# Side-chain swaps in a minibinder against a SUKH-3 domain protein

The target was a SUKH-3 domain containing protein from Myxococcaceae.

Target sequence: MGKLSEVARARLVSAGWKPGRDVHEQVVVWRDALKAQGGFEIFPAAERVLSEFGGLDIKQGGPGITARRQSFVLDPIVGIRDRDFLRRYEKFLGVELYPIGRTFEDDMLLVVASDGRVFGVTEGVYLIGIGIVDAMDALLVGRMSKFLGGAPGA

Starting binder: MDKEIVKLVEKFEETGDPSLVKGFDPEDAIKKLDEVEKANNQPKGMKAVFKLMNLFFQIKKEQEQ

Structure prediction before any mutation:
């Protein structure tokens, strides 16, 4: 586990997170639904992210360090219809992607890559963090994501 | 609340035109947008406040380079 800022950790605890959190039974339900209905195959990085953080619903606002903080939810079902949409980003990035949630204010699909990176996808793709802990910290403290490119193959 | 910032939010909500941010100091505008958001009893315009605040964060970043 990377290092969370104290502010980010407090926000996660308020939302129901604690060290050792493991919603494995829910992850099995999500995995099966996303496979059957979405055509997604879960991979270890996605399984780890969802086991620890899945189901958290973060409501926040106001200016952060370098970006406005936004509300987000970690619920892979929000991306269940996005298999084909994500294939182009998988090709562009060179990794498999799995949906893990969304932001509310800019309605960005949150995805985790097979290598552990976390991206936001909307009209383009943004790097949120180099791993889930970095990404959670960035979302919670309001750190600007890195634009990587517009919609591939458009 | 600052009348110029409220007008900016209203115009941006109507047009989506990012050039409307010209002439505002980014750090001051971010603070004033936060005040507008905290004072607002209505959800209308909040998407514009979100987008404007991030535009000013981007301008601030570019000025520091």
């Amino acid at each position: 586990m990377g290092k969370l800022s104290e502010v980010a950790r407090a926000r996660l605890v308020s939302a129901g997170w604690k060290p050792g959190r493991d919603v494995h039974e829910q992850v099995v339900v999500w995995r099966d639904a996303l496979k059957a209905q979405g055509g997604f195959e879960i991979f270890p990085a996605a399984e780890r992210v969802l086991s620890e953080f899945g189901g958290l619903d973060i409501k926040q606002g106001g200016p952060g360090i370098t970006a406005r903080r936004q509300s987000f939810v970690l619920d892979p079902i929000v991306g269940i219809r996005d298999r084909d949409f994500l294939r182009r980003y998988e090709k562009f990035l060179g990794v498999e992607l799995y949906p893990i949630g969304r932001t509310f204010e800019d309605d960005m699909l949150l995805v985790v890559a097979s290598d552990g990176r976390v991206f936001g996808v909307t009209e383009g793709v943004y790097l949120i963090g180099i791993g889930i802990v970095d990404a959670m910290d960035a979302l919670l403290v309001g750190r600007m994501s890195k634009f990587l490119g517009g919609a591939p193959g458009a | 609340m600052d009348k110029e910032i409220v007008k900016l939010v209203e115009k941006f909500e109507e047009t989506g035109d990012p050039s409307l941010v010209k002439g505002f100091d980014p750090e001051d505008a971010i603070k004033k947008l936060d005040e507008v958001e905290k004072a607002n009893n209505q959800p209308k315009g909040m998407k514009a406040v979100f987008k404007l605040m991030n535009l000013f964060f981007q301008i601030k970043k570019e000025q520091e380079q």

Every structure and outcome described here came from computation, with nothing measured in the laboratory.

## V6->I

Swapping the binder's V6 for isoleucine was predicted to be harmless. This helix 1 position had no lasting contact with the target before or after, so the extra methylene group probably had little to act on. The starting design remained the running best.

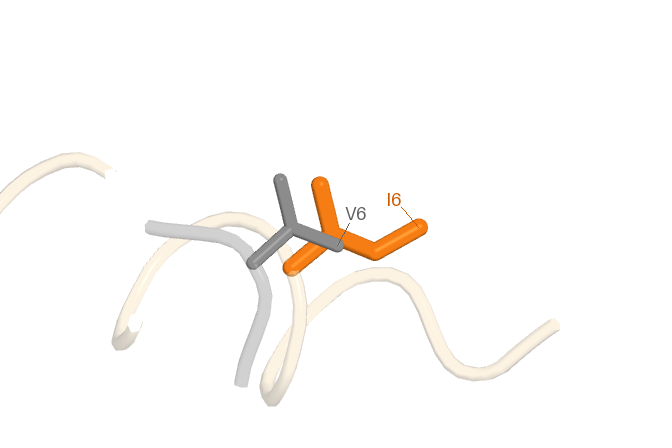
V6->I, with the old side chain gray and the new one orange; target residues, blue in the close-ups, are too distant to appear here. Dashes in these pictures mark polar contacts in a single prediction; the text follows the consensus of the predictions, so the two can differ.

## K47->V/M53->Y/F57->E

Together, these helix 3 swaps were predicted to diminish binding sharply. In the starting binder, K47 only grazed the target's E105, but M53 rested against target P63 and R68, and F57 covered target P63, I65, T66 and A67. The mutant could not be placed reliably on the target. Putting a carboxylate where an aromatic ring had covered a loop was a plausible cause, although the other swaps may have contributed.

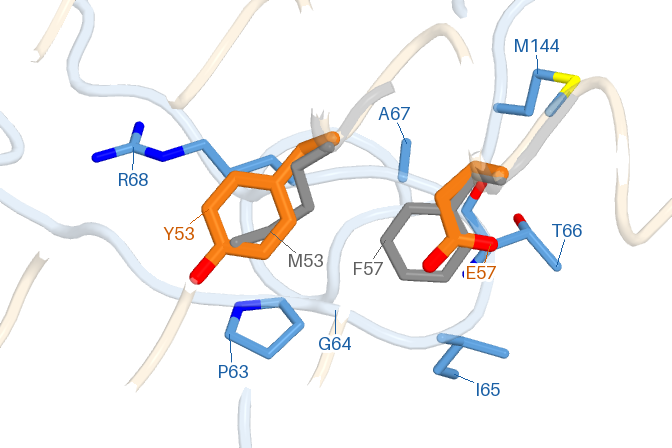
F57->E and M53->Y overlaid on the earlier pose, with target residues P63 to R68 and M144.

## E13->M

Methionine in place of the binder's E13 was predicted to be very harmful. This helix 1 glutamate had made no consistent contact with the target, yet the mutant had no convincing binding position. The contacts did not explain the loss.

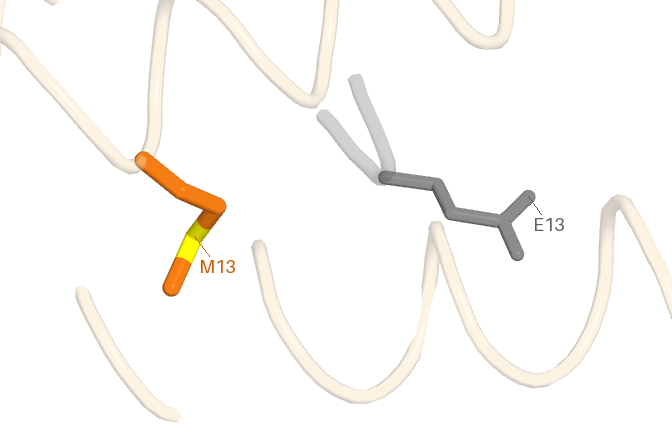
E13->M overlaid on the earlier pose, with no target residue near enough to draw.

## V6->I/G45->V/F50->N

This combination was predicted to boost binding greatly, and it became the running best. In the binder's helix 3, F50 had lain against the target's R68, Q70, E105 and D106, all polar or charged. N50 stayed against target R68 and E105 while hydrogen bonding to R68, Q70, D106 and the backbone of E105. Nearby, the binder's N54 traded a hydrogen bond to the target's R68 backbone for one to D106.

An amide can both donate and accept hydrogen bonds, so it probably suited this patch better than a phenyl ring. Still, the credit belonged to the set. Neither I6 nor V45 of the binder engaged the target, and V6->I alone had changed little, but replacing the flexible G45 might have steadied helix 3.

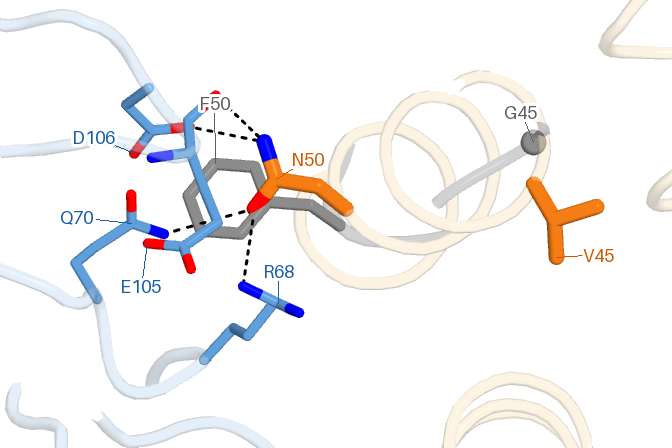
F50->N and G45->V, with target residues R68, Q70, E105 and D106.

## E27->D

Shortening the binder's E27 to aspartate was predicted to leave binding about the same. The swap preserved the negative charge at a helix 2 position where neither side chain held a contact with the target. It was not carried forward.

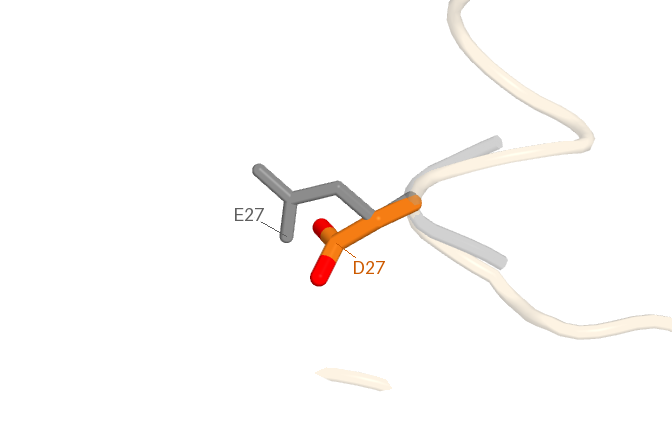
E27->D, with no target residue near enough to draw.

## D34->S/M53->Q/F57->E

These swaps were predicted to be severely harmful. In the running best, D34 on helix 2 and M53 and F57 on helix 3 all converged on the target's P63. The mutant had no dependable pose. A proline ring offers a nonpolar surface, so making two of its hydrophobic neighbours polar may have undone that fit.

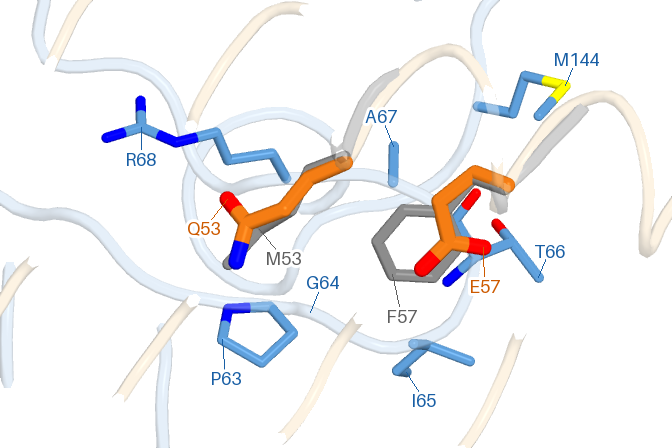
F57->E and M53->Q overlaid on the earlier pose, with target residues P63 to R68 and M144.

## I30->V/E37->Y/N54->I

This mutant was predicted to diminish binding by a wide margin. The binder's I30 had touched target P63, its helix 2 neighbour E37 had formed a salt bridge with target R68, and its N54 had hydrogen bonded to target D106. No trustworthy complex emerged. Tyrosine lacks the charge for that bridge, and an isoleucine side chain cannot hydrogen bond, so either swap could have mattered, as could the shorter valine.

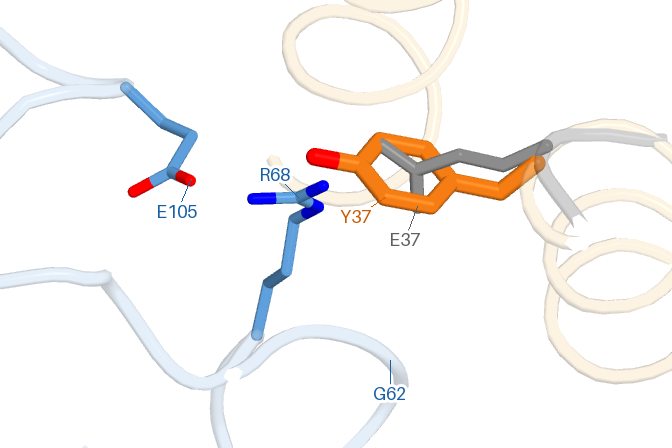
E37->Y overlaid on the earlier pose, with target residues G62, R68 and E105.

## D34->S/M53->A/F57->A

Trimming these three binder side chains was predicted to be highly harmful. All had met the target's P63, with M53 also reaching target R68 and F57 reaching target T66 and A67. The mutant's placement was uncertain. Since no new charge was introduced, the loss of packing surface offered a likely explanation.

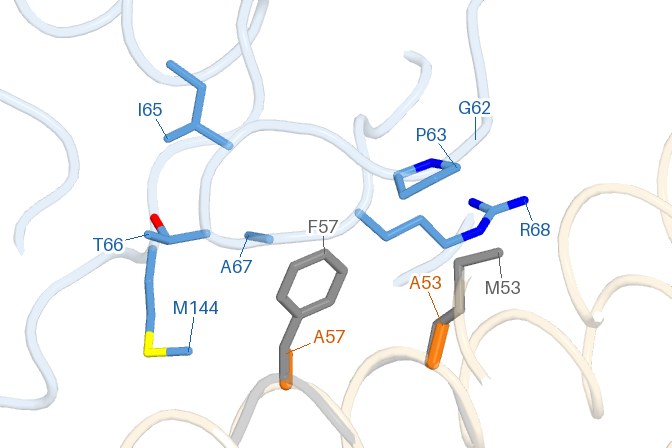
F57->A and M53->A overlaid on the earlier pose, with target residues G62, P63, I65 to R68 and M144.

## E37->D/N50->K/F57->W

This trio was predicted to diminish binding heavily. The binder adopted a different pose, in which D37 lacked the old salt bridge to target R68. Its K50 paired with the target's D106 and lay against target M108, T122 and Y126, while its W57 moved to target F92, F147, G149 and G150. These new contacts apparently did not make up for the original arrangement.

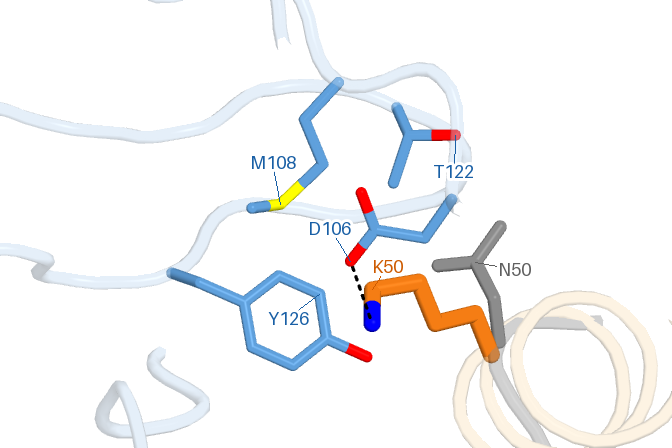
N50->K, with the old binder overlaid on the new pose and target residues D106, M108, T122 and Y126.

## D34->S

On its own, serine at binder position 34 was predicted to be very harmful. It touched the target's P63 just as aspartate had, so the contacts left the drop unexplained. The result also showed why the two earlier mutants containing D34->S could not be blamed on positions 53 and 57 alone.

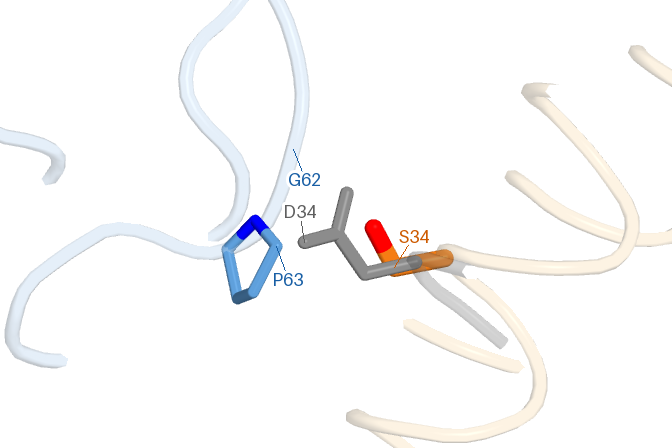
D34->S, with target residues G62 and P63.

## N50->Y

Replacing the binder's N50 with tyrosine was predicted to diminish binding substantially. Y50 lay against the same polar patch and still hydrogen bonded to target Q70 and D106, but the bonds to target R68 and the E105 backbone disappeared. The binder's N54 switched from target D106 back to the R68 backbone, and its Q58 replaced its K61 against target M144. This single swap suggested that position 50 needed compactness as well as hydrogen bonding.

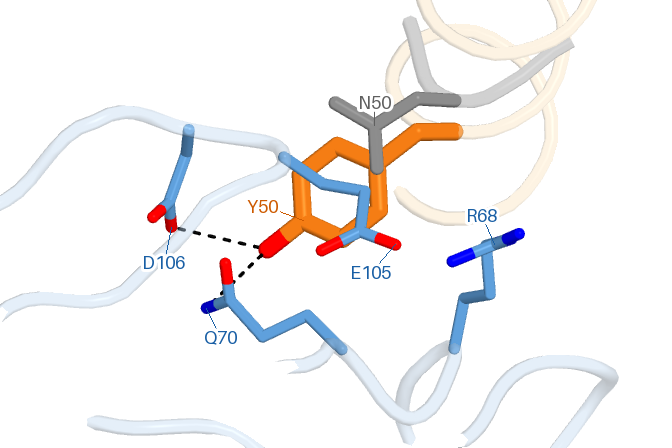
N50->Y, with target residues R68, Q70, E105 and D106.

## M53->W

Tryptophan at binder position 53 was predicted to be severely harmful. Methionine had fitted against the target's P63 and R68, whereas the mutant found no well-defined position. A broad, rigid indole may have been too much for a space that suited a slender, flexible chain.

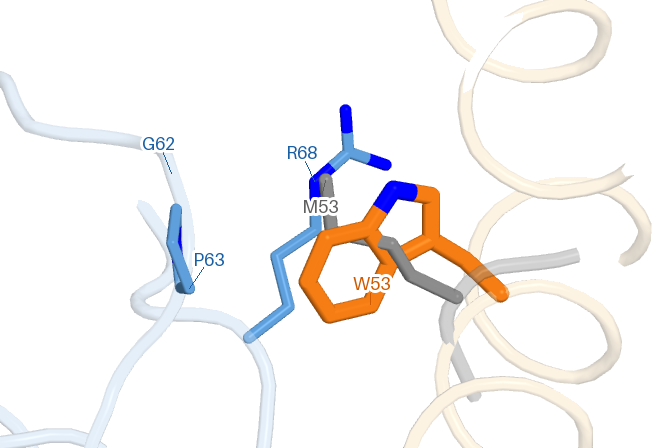
M53->W, with target residues G62, P63 and R68.

## E37->D/F57->Y/K60->Y

Combined, these swaps were predicted to diminish binding steeply. The binder's E37 had paired with target R68 and its F57 had covered target P63, T66 and A67, while its K60 on helix 3 had no regular partner. The mutant's geometry was too uncertain to interpret. Even conservative swaps can matter: aspartate has a shorter reach, and tyrosine adds a hydroxyl that needs accommodating.

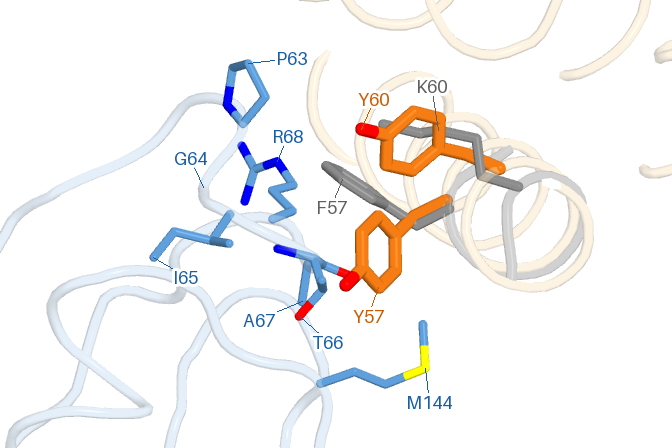
F57->Y and K60->Y overlaid on the earlier pose, with target residues P63 to R68 and M144.

## I30->L/D34->L/Q58->G

This set was predicted to be strongly harmful. The binder's I30 and D34 had both leaned on target P63, and its Q58 had only brushed target M144. No credible pose remained. The leucines may have reshaped the surface facing the proline, or glycine may have loosened helix 3.

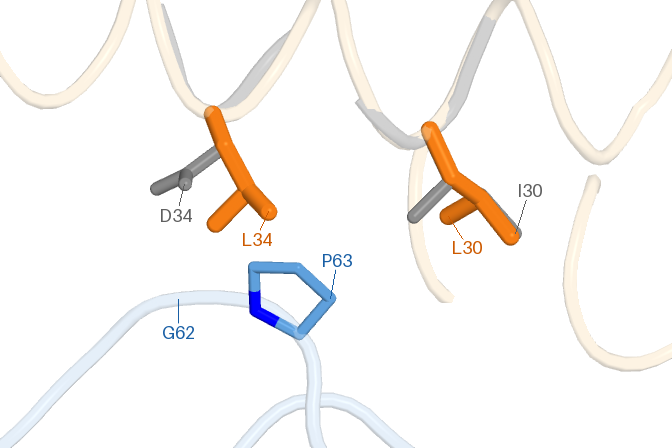
D34->L and I30->L overlaid on the earlier pose, with target residues G62 and P63.

## N50->I/M53->I/Q58->L

Three aliphatic swaps along helix 3 were predicted to diminish binding greatly. The pose shifted, and the binder's I50 touched target R68 and E105 without any of asparagine's hydrogen bonds. Its I53 kept target R68 but lost P63, and its N54 lost the bond to target D106. Binder L58 did settle against target M144, but that nonpolar contact seemed poor compensation.

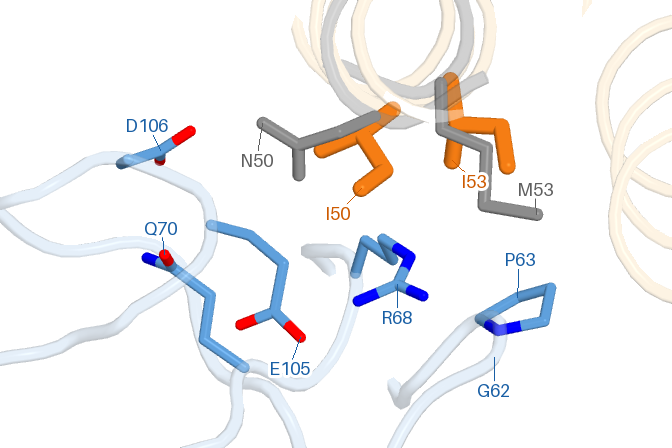
N50->I and M53->I, with target residues G62, P63, R68, Q70, E105 and D106.

## N50->L/F57->Y/Q58->N

These helix 3 swaps were predicted to be very harmful, and the mutant could not be positioned with confidence. Leucine resembles asparagine in shape, but its side chain could not have supplied the hydrogen bonds to the target's R68, Q70, E105 and D106. That fitted a preference for an amide at binder position 50, though the swaps facing target P63 and M144 prevented a firm assignment.

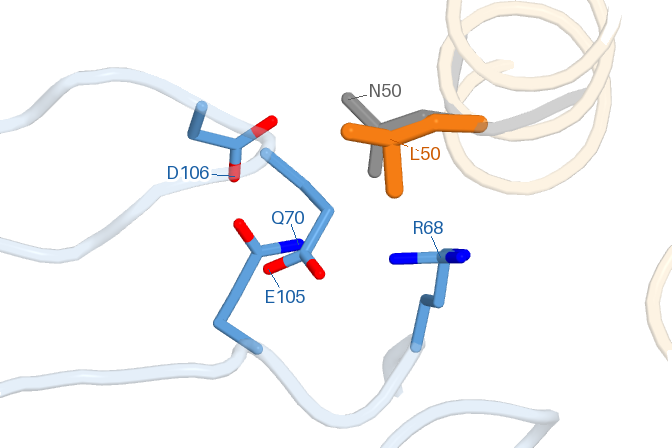
N50->L overlaid on the earlier pose, with target residues R68, Q70, E105 and D106.

## N41->P

Proline in place of the binder's N41 was predicted to be highly helpful, and this mutant became the running best. The position lay in the loop between helices 2 and 3, without a stable target contact in either form. Elsewhere, the binder's K47 came to rest on target E105, and its N54 exchanged the bond to target D106 for one to the R68 backbone. Its N50 lost the hydrogen bonds to target Q70 and the E105 backbone.

These exchanges did not clearly account for the gain. Proline restricts the backbone, so it may have stiffened the loop and helped hold the two binding helices in place.

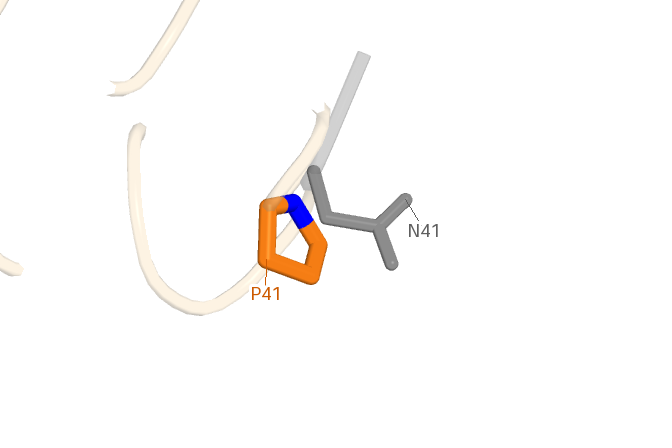
N41->P, with no target residue near enough to draw.

## D34->F

Swapping the binder's D34 for phenylalanine was predicted to diminish binding sharply. The ring kept the contact with target P63 and spread onto G61 and G62. However, the binder's K47 left target E105, and its N50 lost both its hydrogen bond and its packing with target R68. The wider local contact apparently came at the expense of the polar patch.

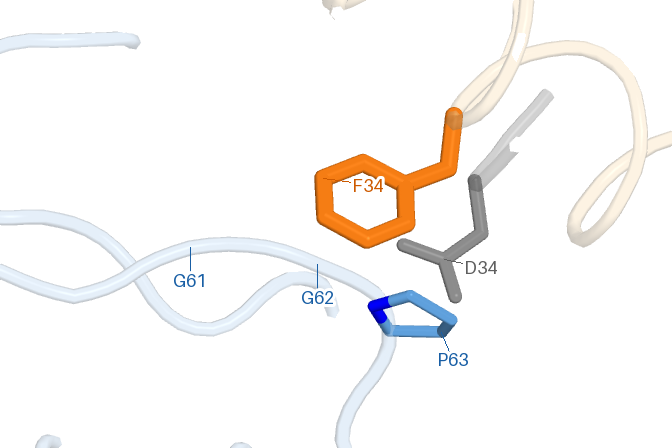
D34->F, with target residues G61, G62 and P63.

## M46->G/K47->R/F57->L

This helix 3 combination was predicted to be seriously harmful. The binder's R47 still met target E105, and position 46 remained marginal to the interface, but its L57 held only target T66 and A67, giving up P63. Binder N50 lost its bond to target D106, binder K61 left target M144, and binder E37 came close to the like-charged target E105. New contacts from the binder's M53 to target G62 and its N54 to target A67 did not appear to offset this, and no single swap could be blamed.

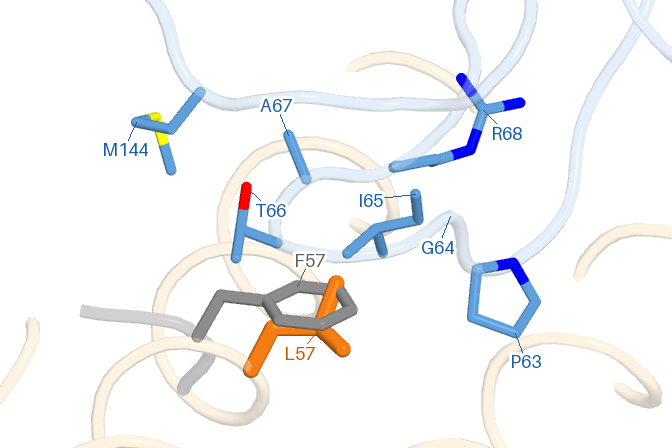
F57->L, with target residues P63 to R68 and M144.

## V6->I/N41->P/G45->V/F50->N

The best design overall carried these four swaps, which together were predicted to boost binding far above that of the start, with a confidently modelled interface.

Final binder: MDKEIIKLVEKFEETGDPSLVKGFDPEDAIKKLDEVEKANPQPKVMKAVNKLMNLFFQIKKEQEQ

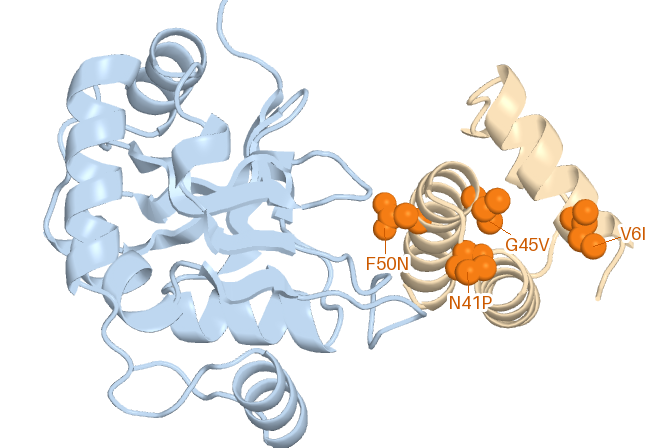
The whole final complex, with the target pale blue, the binder pale orange and the side chains that differ from the start as orange spheres.

## What this target wanted from a binder

The predictions favored a close fit around the target's P63 loop, supplied by the binder's I30, D34, M53 and F57. Aspartate at 34 beat both serine and phenylalanine, and flexible methionine at 53 beat tryptophan. Every mutant that replaced the hydrophobic I30 or F57 fared much worse, although neither was swapped alone.

At the target's polar patch of R68, E105 and D106, the predictions favored a compact amide at binder position 50 over aromatic, aliphatic or positively charged side chains, with only tyrosine tested in isolation. The binder's acidic E37 and amide N54 held target R68 by its charge and backbone respectively, while its K47 and K61 lay against target E105 and M144.

Away from the interface, they favored proline at binder position 41, glutamate at 13 and, less certainly, valine at 45. The changes to avoid were stripping or crowding the side chains around target P63, and giving up the polar partners of target R68 for extra contact elsewhere.